User: The target is the twitching motility protein PilT.

Target sequence: MIKLFVGKKGSGKTKLLIDSANEAIKKVKGHVVYVDYDNSHMFQIDYRVRFISTKEYTIIDDEGFYGFICGIIASNYDIETIFIDGLYKITRKDLLDLSNFFAKLDSLEMKYNVSFIFSVSYDSDELPEFLDKYTTVRLEDELKK

Starting binder: MSEIAKFVAGNKGNSLDQLAGKILWFKRILSEVEDEDDRELLRKEIEYREKALRKKVKEEPEVAEELIEESDDEEYTELIREFMSQ

In silico complex, binder last:
């Protein structure tokens, strides 16, 4: 499964991702991984979740990040779910430019039976068409209220 | 070796970002852990990282400012500001 929490900055998508990871670790028999750009949210994650920050590594695009994800999976075959925040900061690409990246993740999900759950920022009313096959949760901008 | 000792052993990074994140993470775990040996280990690890963070913010003030600007987490940014003011 590939699932996305989508919203503007401040919409609560990161909190939802964190809460989902902390709930997942209570229910799974396998491992849960949480990937972020830096460690600013680390302390909110259950210590049994494998937290990985990418800032210290030389990742400059989505091809590099894809290889990083492959390395995570290769090192641990018991991963059930990888939660990913900070996708823009990690890949330096807007969501519109990531269709090939998500196509590659489809192959990993199928081959290794690993779920991916993302928090992504996107300001447009319409999501890119390539996301239509994934489960998405749209969060409203709480700052408008 | 306890689960806490294994966790601590796996979390040794020393960048400014890693120090700040781990200080808060170990403090949160400390508030939940009852075993006194694990609690003492966590206290020592927090103290070590607080000394290192105090040094890091003086060596790399521009990195500290960038982290504060980039993060939306108030507890994380307040920790860094606190150490910058010392």
């Amino acid at each position: 499964m590939i699932k996305l929490f989508v919203g503007k900055k401040g919409s609560g998508k990161t909190k939802l991702l964190i809460d989902s990871a902390n709930e997942a670790i209570k229910k799974v028999k396998g491992h849960v991984v949480y990937v972020d750009y830096d460690n600013s949210h680390m302390f909110q994650i259950d210590y049994r979740v494998r937290f990985i920050s990418t800032k210290e590594y030389t990742i400059i695009d989505d091809e590099g990040f894809y290889g990083f994800i492959c390395g995570i999976i290769a090192s641990n075959y018991d991963i059930e779910t990888i939660f990913i925040d900070g996708l823009y900061k990690i890949t330096r690409k807007d969501l519109l430019d990531l269709s090939n990246f998500f196509a590659k993740l489809d192959s990993l999900e199928m081959k290794y039976n690993v779920s991916f759950i993302f928090s992504v920022s996107y300001d447009s009313d319409e999501l890119p068409e390539f996301l239509d096959k994934y489960t998405t949760v749209r969060l409203e901008d709480e700052l408008k209220k | 070796m306890s689960e806490i000792a294994k966790f601590v052993a796996g979390n040794k990074g020393n960048s400014l970002d890693q120090l700040a994140g781990k200080i808060l993470w170990f403090k949160r775990i400390l508030s939940e852990v009852e075993d006194e040996d694990d609690r003492e280990l966590l206290r020592k690890e927090i103290e070590y990282r607080e000394k290192a963070l105090r040094k890091k913010v003086k060596e790399e003030p521009e990195v500290a400012e960038e982290l504060i600007e980039e993060s939306d987490d108030e507890e994380y940014t307040e920790l860094i500001r606190e150490f910058m003011s010392q």

Reply: All structures and binding outcomes discussed here are computed predictions, not measurements.

User: What do Q18→H and D73→H do to the binder?

Reply: Together they are predicted to be neutral. In helix 2, Q18 rests against target E56, while H18 hydrogen-bonds to it. At loop position 73, histidine gives up aspartate's hydrogen bond to target Q44, keeps touching F43 and reaches S40 and H41. Binder L67 also meets target K55. Gains and losses may cancel, and the starting binder remains the working design.

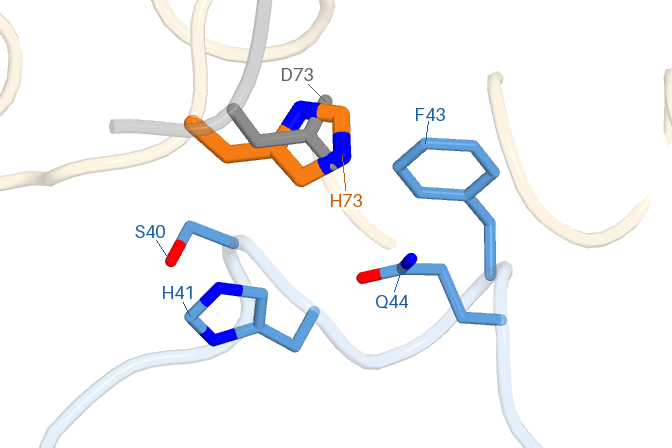
D73→H beside target S40, H41, F43 and Q44, with the old side chain gray, the new one orange and target residues blue. These views use one predicted model apiece and draw its polar contacts as dashes; the discussion ignores those that don't recur across predictions.

User: What about R28→L in helix 2?

Reply: Computed binding goes down sharply, so R28 stays. The arginine hydrogen-bonds to the backbone of target F43, which a leucine side chain cannot do. Losing that bond is a plausible cause, though this design has no reliable placement on the target to inspect.

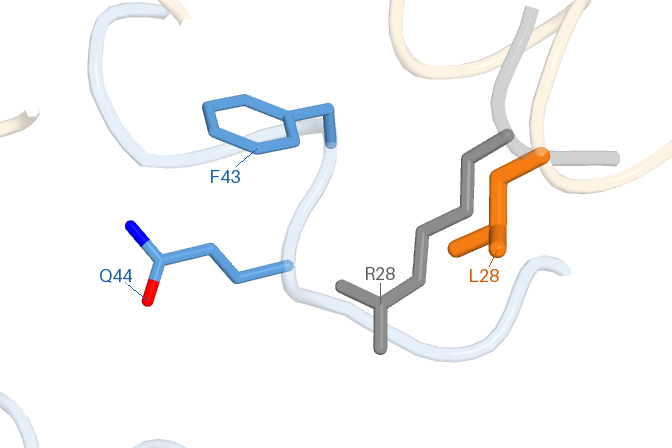
R28→L beside target F43 and Q44.

User: How does D17→N, in the same helix, fare?

Reply: Predicted affinity rises, and this becomes the working design. D17 puts a negative charge near target D38, so the similarly sized but neutral asparagine probably relieves repulsion. It still lies against target D38 and N39, hydrogen-bonds to N39, and adds bonds to S53 and E56. Elsewhere, binder E66 forms a salt bridge with target K55, binder L67 touches that lysine, and binder S71 hydrogen-bonds to target S40.

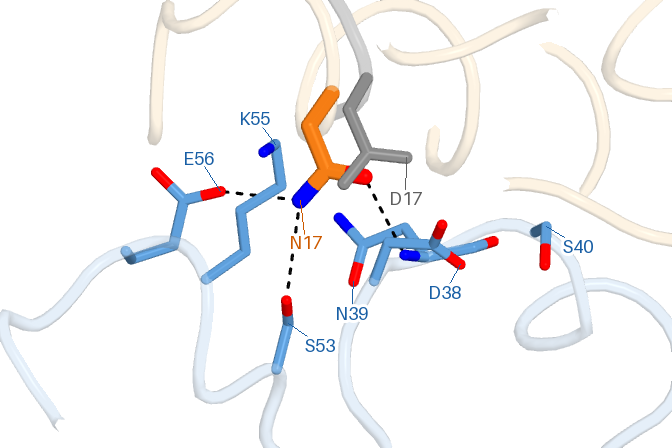
D17→N among target D38, N39, S53 and E56.

User: And E75→H in helix 5?

Reply: Computed binding is essentially unchanged, and the substitution is not kept. Either side chain sits against target F43, suggesting that this contact does not need a negative charge. New hydrogen bonds from binder R28 to the target's Q44 backbone and from binder D72 to target H41 bring no evident benefit.

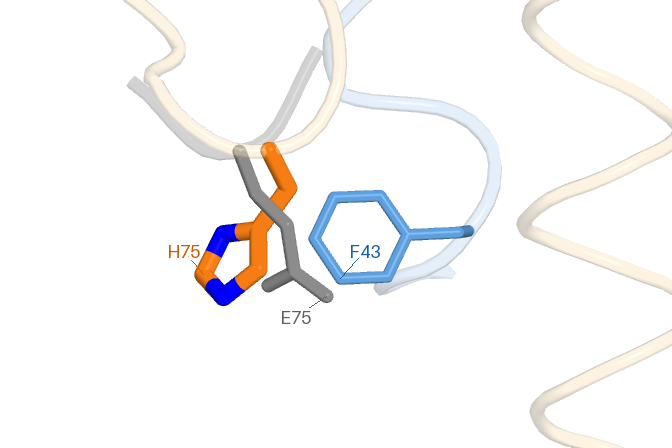
E75→H next to target F43.

User: What happens with G21→M and L24→D in helix 2?

Reply: The modelled interface deteriorates severely, and both are discarded. No dependable bound arrangement emerges. In the working design, G21 just grazes target N39 and M42, while binder L24 lies against target F43. Methionine may crowd the space glycine leaves, and aspartate would bring a charge to a hydrophobic ring. Either could be responsible.

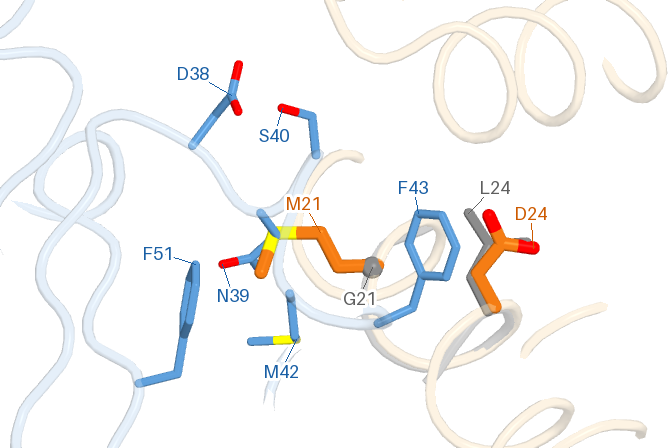
G21→M and L24→D laid onto the earlier design's pose, near target N39, M42, F43 and F51.

User: What about Q18→A with W25→L, also in helix 2?

Reply: The pair is expected to enhance affinity and enters the working design. A18 only brushes target N39 and E56, where glutamine leans on E56. W25 hydrogen-bonds to the target backbone at M42 and I45 and touches M42, F43, Y47 and F51; leucine retains just the nonpolar contact with M42 and F43. These reduced contacts do not explain the gain, and neither substitution can be credited alone.

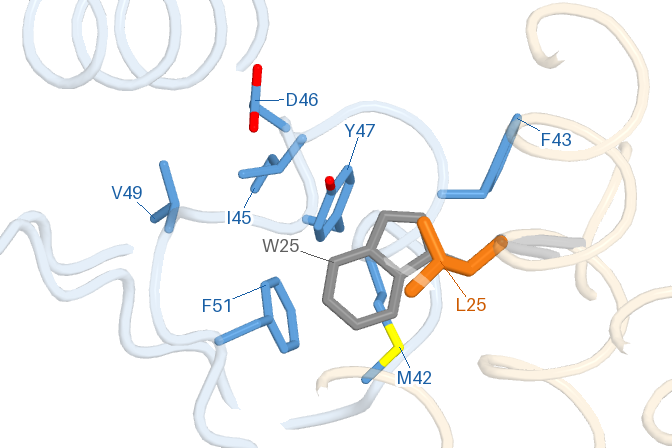
W25→L among target M42, F43, I45, Y47 and F51.

User: How does the loop substitution S15→H turn out?

Reply: It is predicted to be strongly deleterious, so S15 is retained. Serine's small hydroxyl group hydrogen-bonds to target E56. A histidine ring may not fit the same geometry, but the binder's position becomes too uncertain to confirm that.

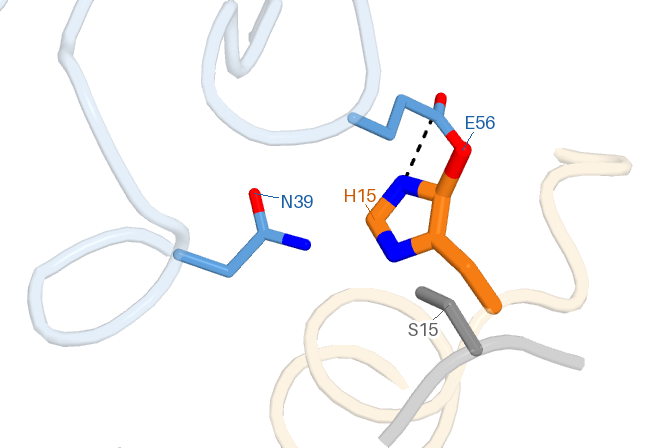
S15→H near target N39 and E56.

User: Suppose A18→L is combined with E66→W.

Reply: Predicted affinity falls steeply, and neither is adopted. Leucine adds bulk where A18 skims target N39 and E56, while tryptophan removes the helix 4 charge that pairs with target K55. Crowding or the lost salt bridge could matter, but there is no trustworthy complex to help distinguish them.

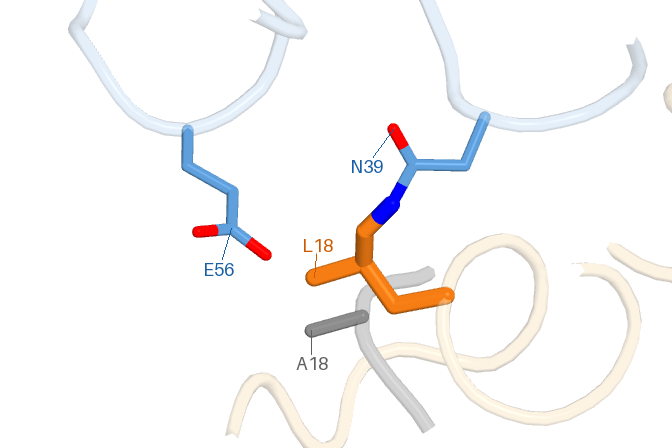
A18→L beside target N39 and E56.

User: What do L25→G and E70→M do?

Reply: Computed binding goes down a long way, leaving the working design as it is. Glycine loses leucine's contact with target M42, scarcely reaches F43 and may destabilize helix 2. In helix 4, M70 still touches target Y37 and keeps its backbone hydrogen bond to target K89, which it also leans on. However, it loses glutamate's hydrogen bond to Y37 and salt bridges with target K55 and R92. Both the hydrophobic and the electrostatic losses probably contribute.

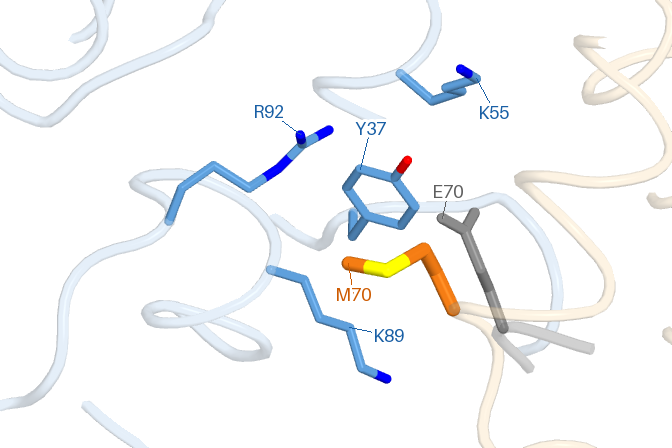
E70→M among target Y37, K55, K89 and R92.

User: And S71→Y, in the loop after helix 4?

Reply: This is expected to reduce affinity greatly and is dropped. S71 hydrogen-bonds to target S40. Tyrosine also has a hydroxyl, but carries it at the end of a large ring that may find no room here. The design lacks a well-defined binding position, so crowding remains an inference.

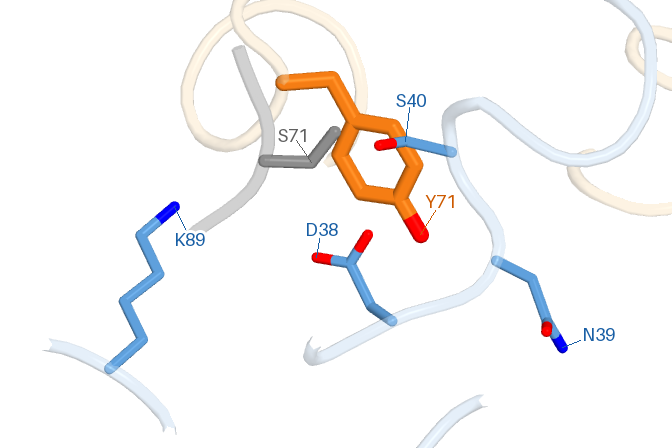
S71→Y near target D38, N39, S40 and K89.

User: What comes of F7→D with S15→A?

Reply: The combination is predicted to be highly deleterious, and neither carries forward. F7 in helix 1 rests on target Y47, an aromatic contact that aspartate is poorly suited to replace. Alanine removes the hydroxyl linking binder S15 to target E56. The new complex cannot be placed reliably, and the separate costs are unknown.

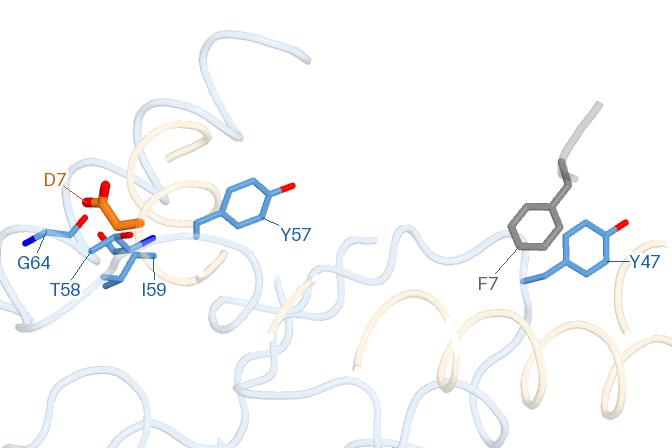
F7→D laid onto the earlier design's pose, with target Y47, Y57, T58 and I59.

User: How about A18→L paired with D73→S?

Reply: Predicted affinity falls, so the pair is set aside. L18 presses against target E56, which alanine hardly reaches. S73 stays against target S40 and hydrogen-bonds to its backbone, but loses aspartate's contact with target F43 and bond to Q44. A greasy leucine beside a carboxylate may be unfavorable, although the loop change could also contribute.

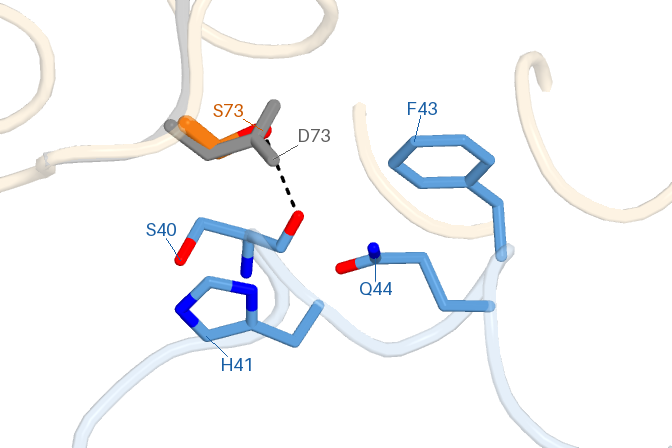
D73→S beside target S40, H41, F43 and Q44.

User: What is the effect of N17→L and L24→Y?

Reply: The modelled interface deteriorates badly, and both are rejected. Leucine cannot reproduce the side-chain hydrogen bonding of N17, which sits among target N39, S53 and E56. Tyrosine may be too bulky where L24 meets target F43. With no credible bound structure for this design, both explanations are tentative.

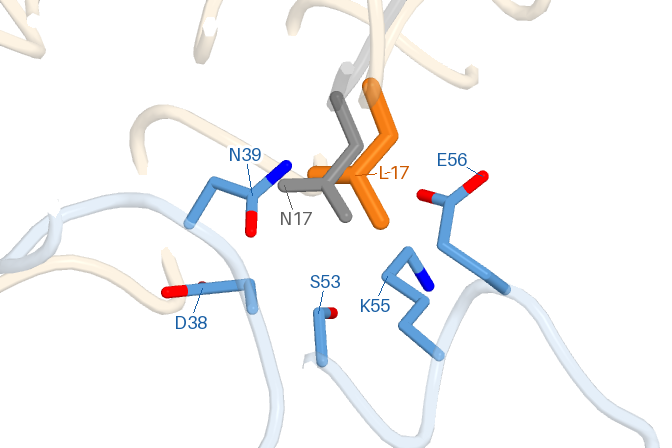
N17→L laid onto the earlier design's pose, among target D38, N39, S53 and E56.

User: What if L25→W is made along with A52→L?

Reply: Computed binding goes down, and the working design keeps L25 and A52. Tryptophan regains its hydrogen bonds to the target backbone at M42 and I45 and its contacts with Y47 and F51. Binder position 52, in helix 3, has no lasting target contact with either side chain. The contacts do not account for the decline; tryptophan could fit less comfortably, or L52 could disturb the binder's fold.

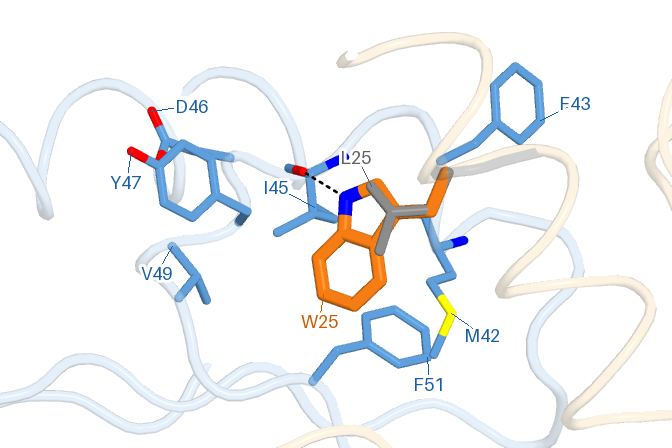
L25→W among target M42, F43, I45, Y47 and F51.

User: And L25→T on its own?

Reply: Predicted affinity holds about level, so L25 stays. Threonine loses the contact with target M42 but remains against F43 and hydrogen-bonds to its backbone. The new polar interaction may compensate for the smaller hydrophobic surface.

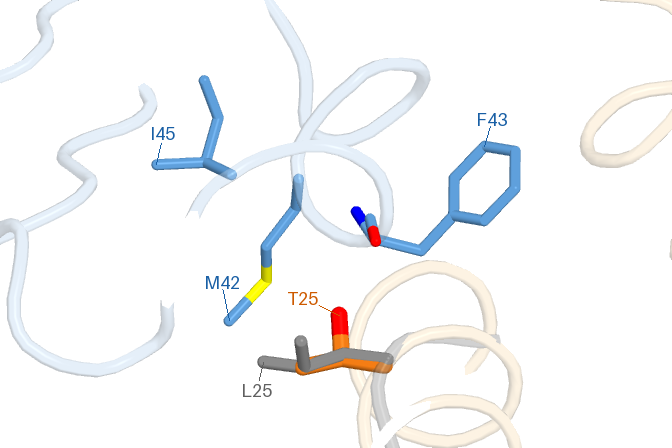
L25→T near target M42, F43 and I45.

User: How do S71→A and D73→S fare together?

Reply: The modelled interface improves, and both join the working design. A71 gives up serine's hydrogen bond to target S40 and only lightly touches D38 and S40. S73 bonds to the target's S40 backbone while shedding aspartate's contacts with F43 and Q44. The loop may sit better when it holds S40 from position 73. Since D73→S also appears in a poorer design alongside A18→L, it cannot be called beneficial by itself.

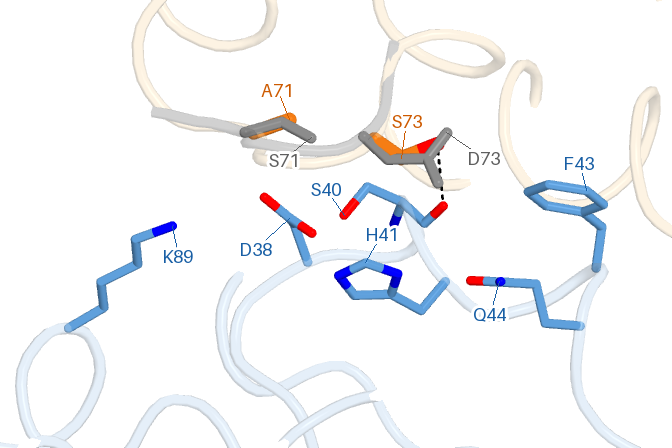
S71→A and D73→S with target D38, S40, F43 and Q44.

User: What about N17→T with D72→W?

Reply: They are expected to reduce affinity substantially and are not kept. Threonine is shorter and branched, so it may miss the hydrogen bonds N17 makes with target N39, S53 and E56. Tryptophan cannot replace the salt bridges from loop residue D72 to target K9 and K89. Either loss could explain why no clear binding arrangement is found.

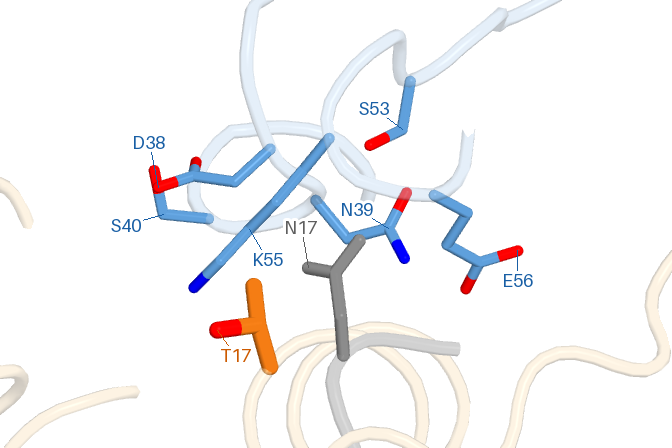
N17→T among target D38, N39, S53 and E56.

User: What does L25→T do when combined with V33→T?

Reply: The pair is predicted to be neutral, and the working design is unchanged. T25 again trades contact with target M42 for a hydrogen bond to the F43 backbone, while still touching F43. Binder loop position 33 makes no persistent target contact as valine or threonine, consistent with little effect.

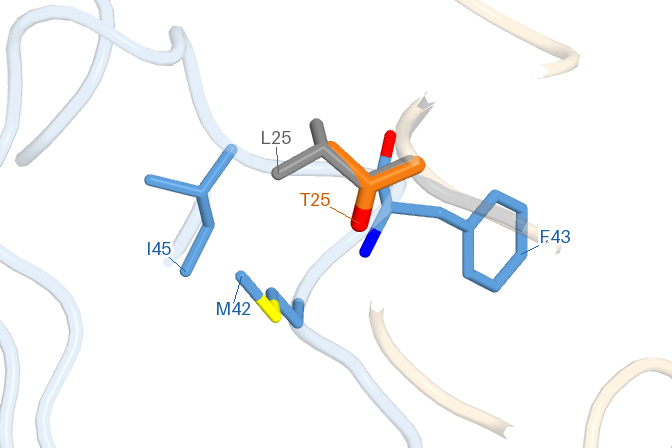
L25→T beside target M42, F43 and I45.

User: Which design is best overall, and what does this target want from a binder?

Reply: The best carries D17→N, Q18→A, W25→L, S71→A and D73→S, and its predicted binding is far better than the starting binder's.

Final sequence: MSEIAKFVAGNKGNSLNALAGKILLFKRILSEVEDEDDRELLRKEIEYREKALRKKVKEEPEVAEELIEEADSEEYTELIREFMSQ

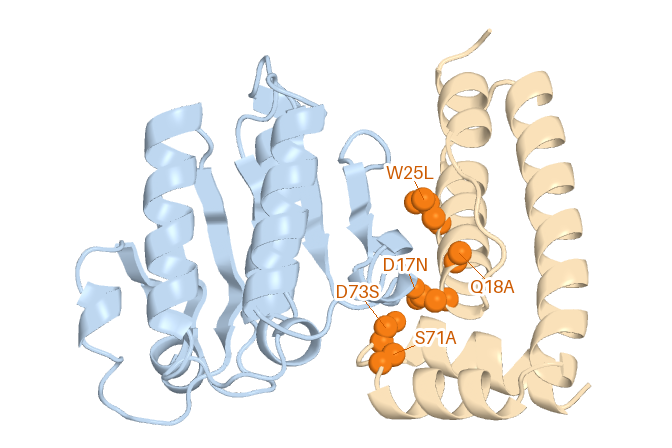
The whole final complex, with the target pale blue, the binder pale orange and side chains that differ from the start as orange spheres.

The predictions favor a neutral amide at binder position 17, next to target D38 and hydrogen-bonded to N39, S53 and E56. This is the only gain traced to a single substitution. Nearby, they favor the small hydroxyl of binder S15 facing target E56, and alanine at 18, although leucine there is seen only in paired changes.

The target's hydrophobic patch is met by binder I4, F7 and I29 on Y47, binder L24 and L25 on F43, and binder K22 and L25 on M42. A medium-sized side chain appears sufficient at 25, where threonine does about as well as leucine. Binder R28 adds hydrogen bonds to the target backbone at F43 and Q44, and arginine is strongly preferred to leucine there.

Toward the target's lysines, the favored design keeps acidic residues, with binder E70 paired to K55 and binder D72 to K9 and K89. Beside target S40, it carries the small pair A71 and S73.

The predictions argue against a negative charge at binder position 17 and bulky rings at 15 or 71. With less certainty, because the substitutions come in pairs, they also discourage aspartate at 7 or 24, added bulk at 18, 21 or 24, glycine at 25, and removing the acidic side chains at 66, 70 or 72.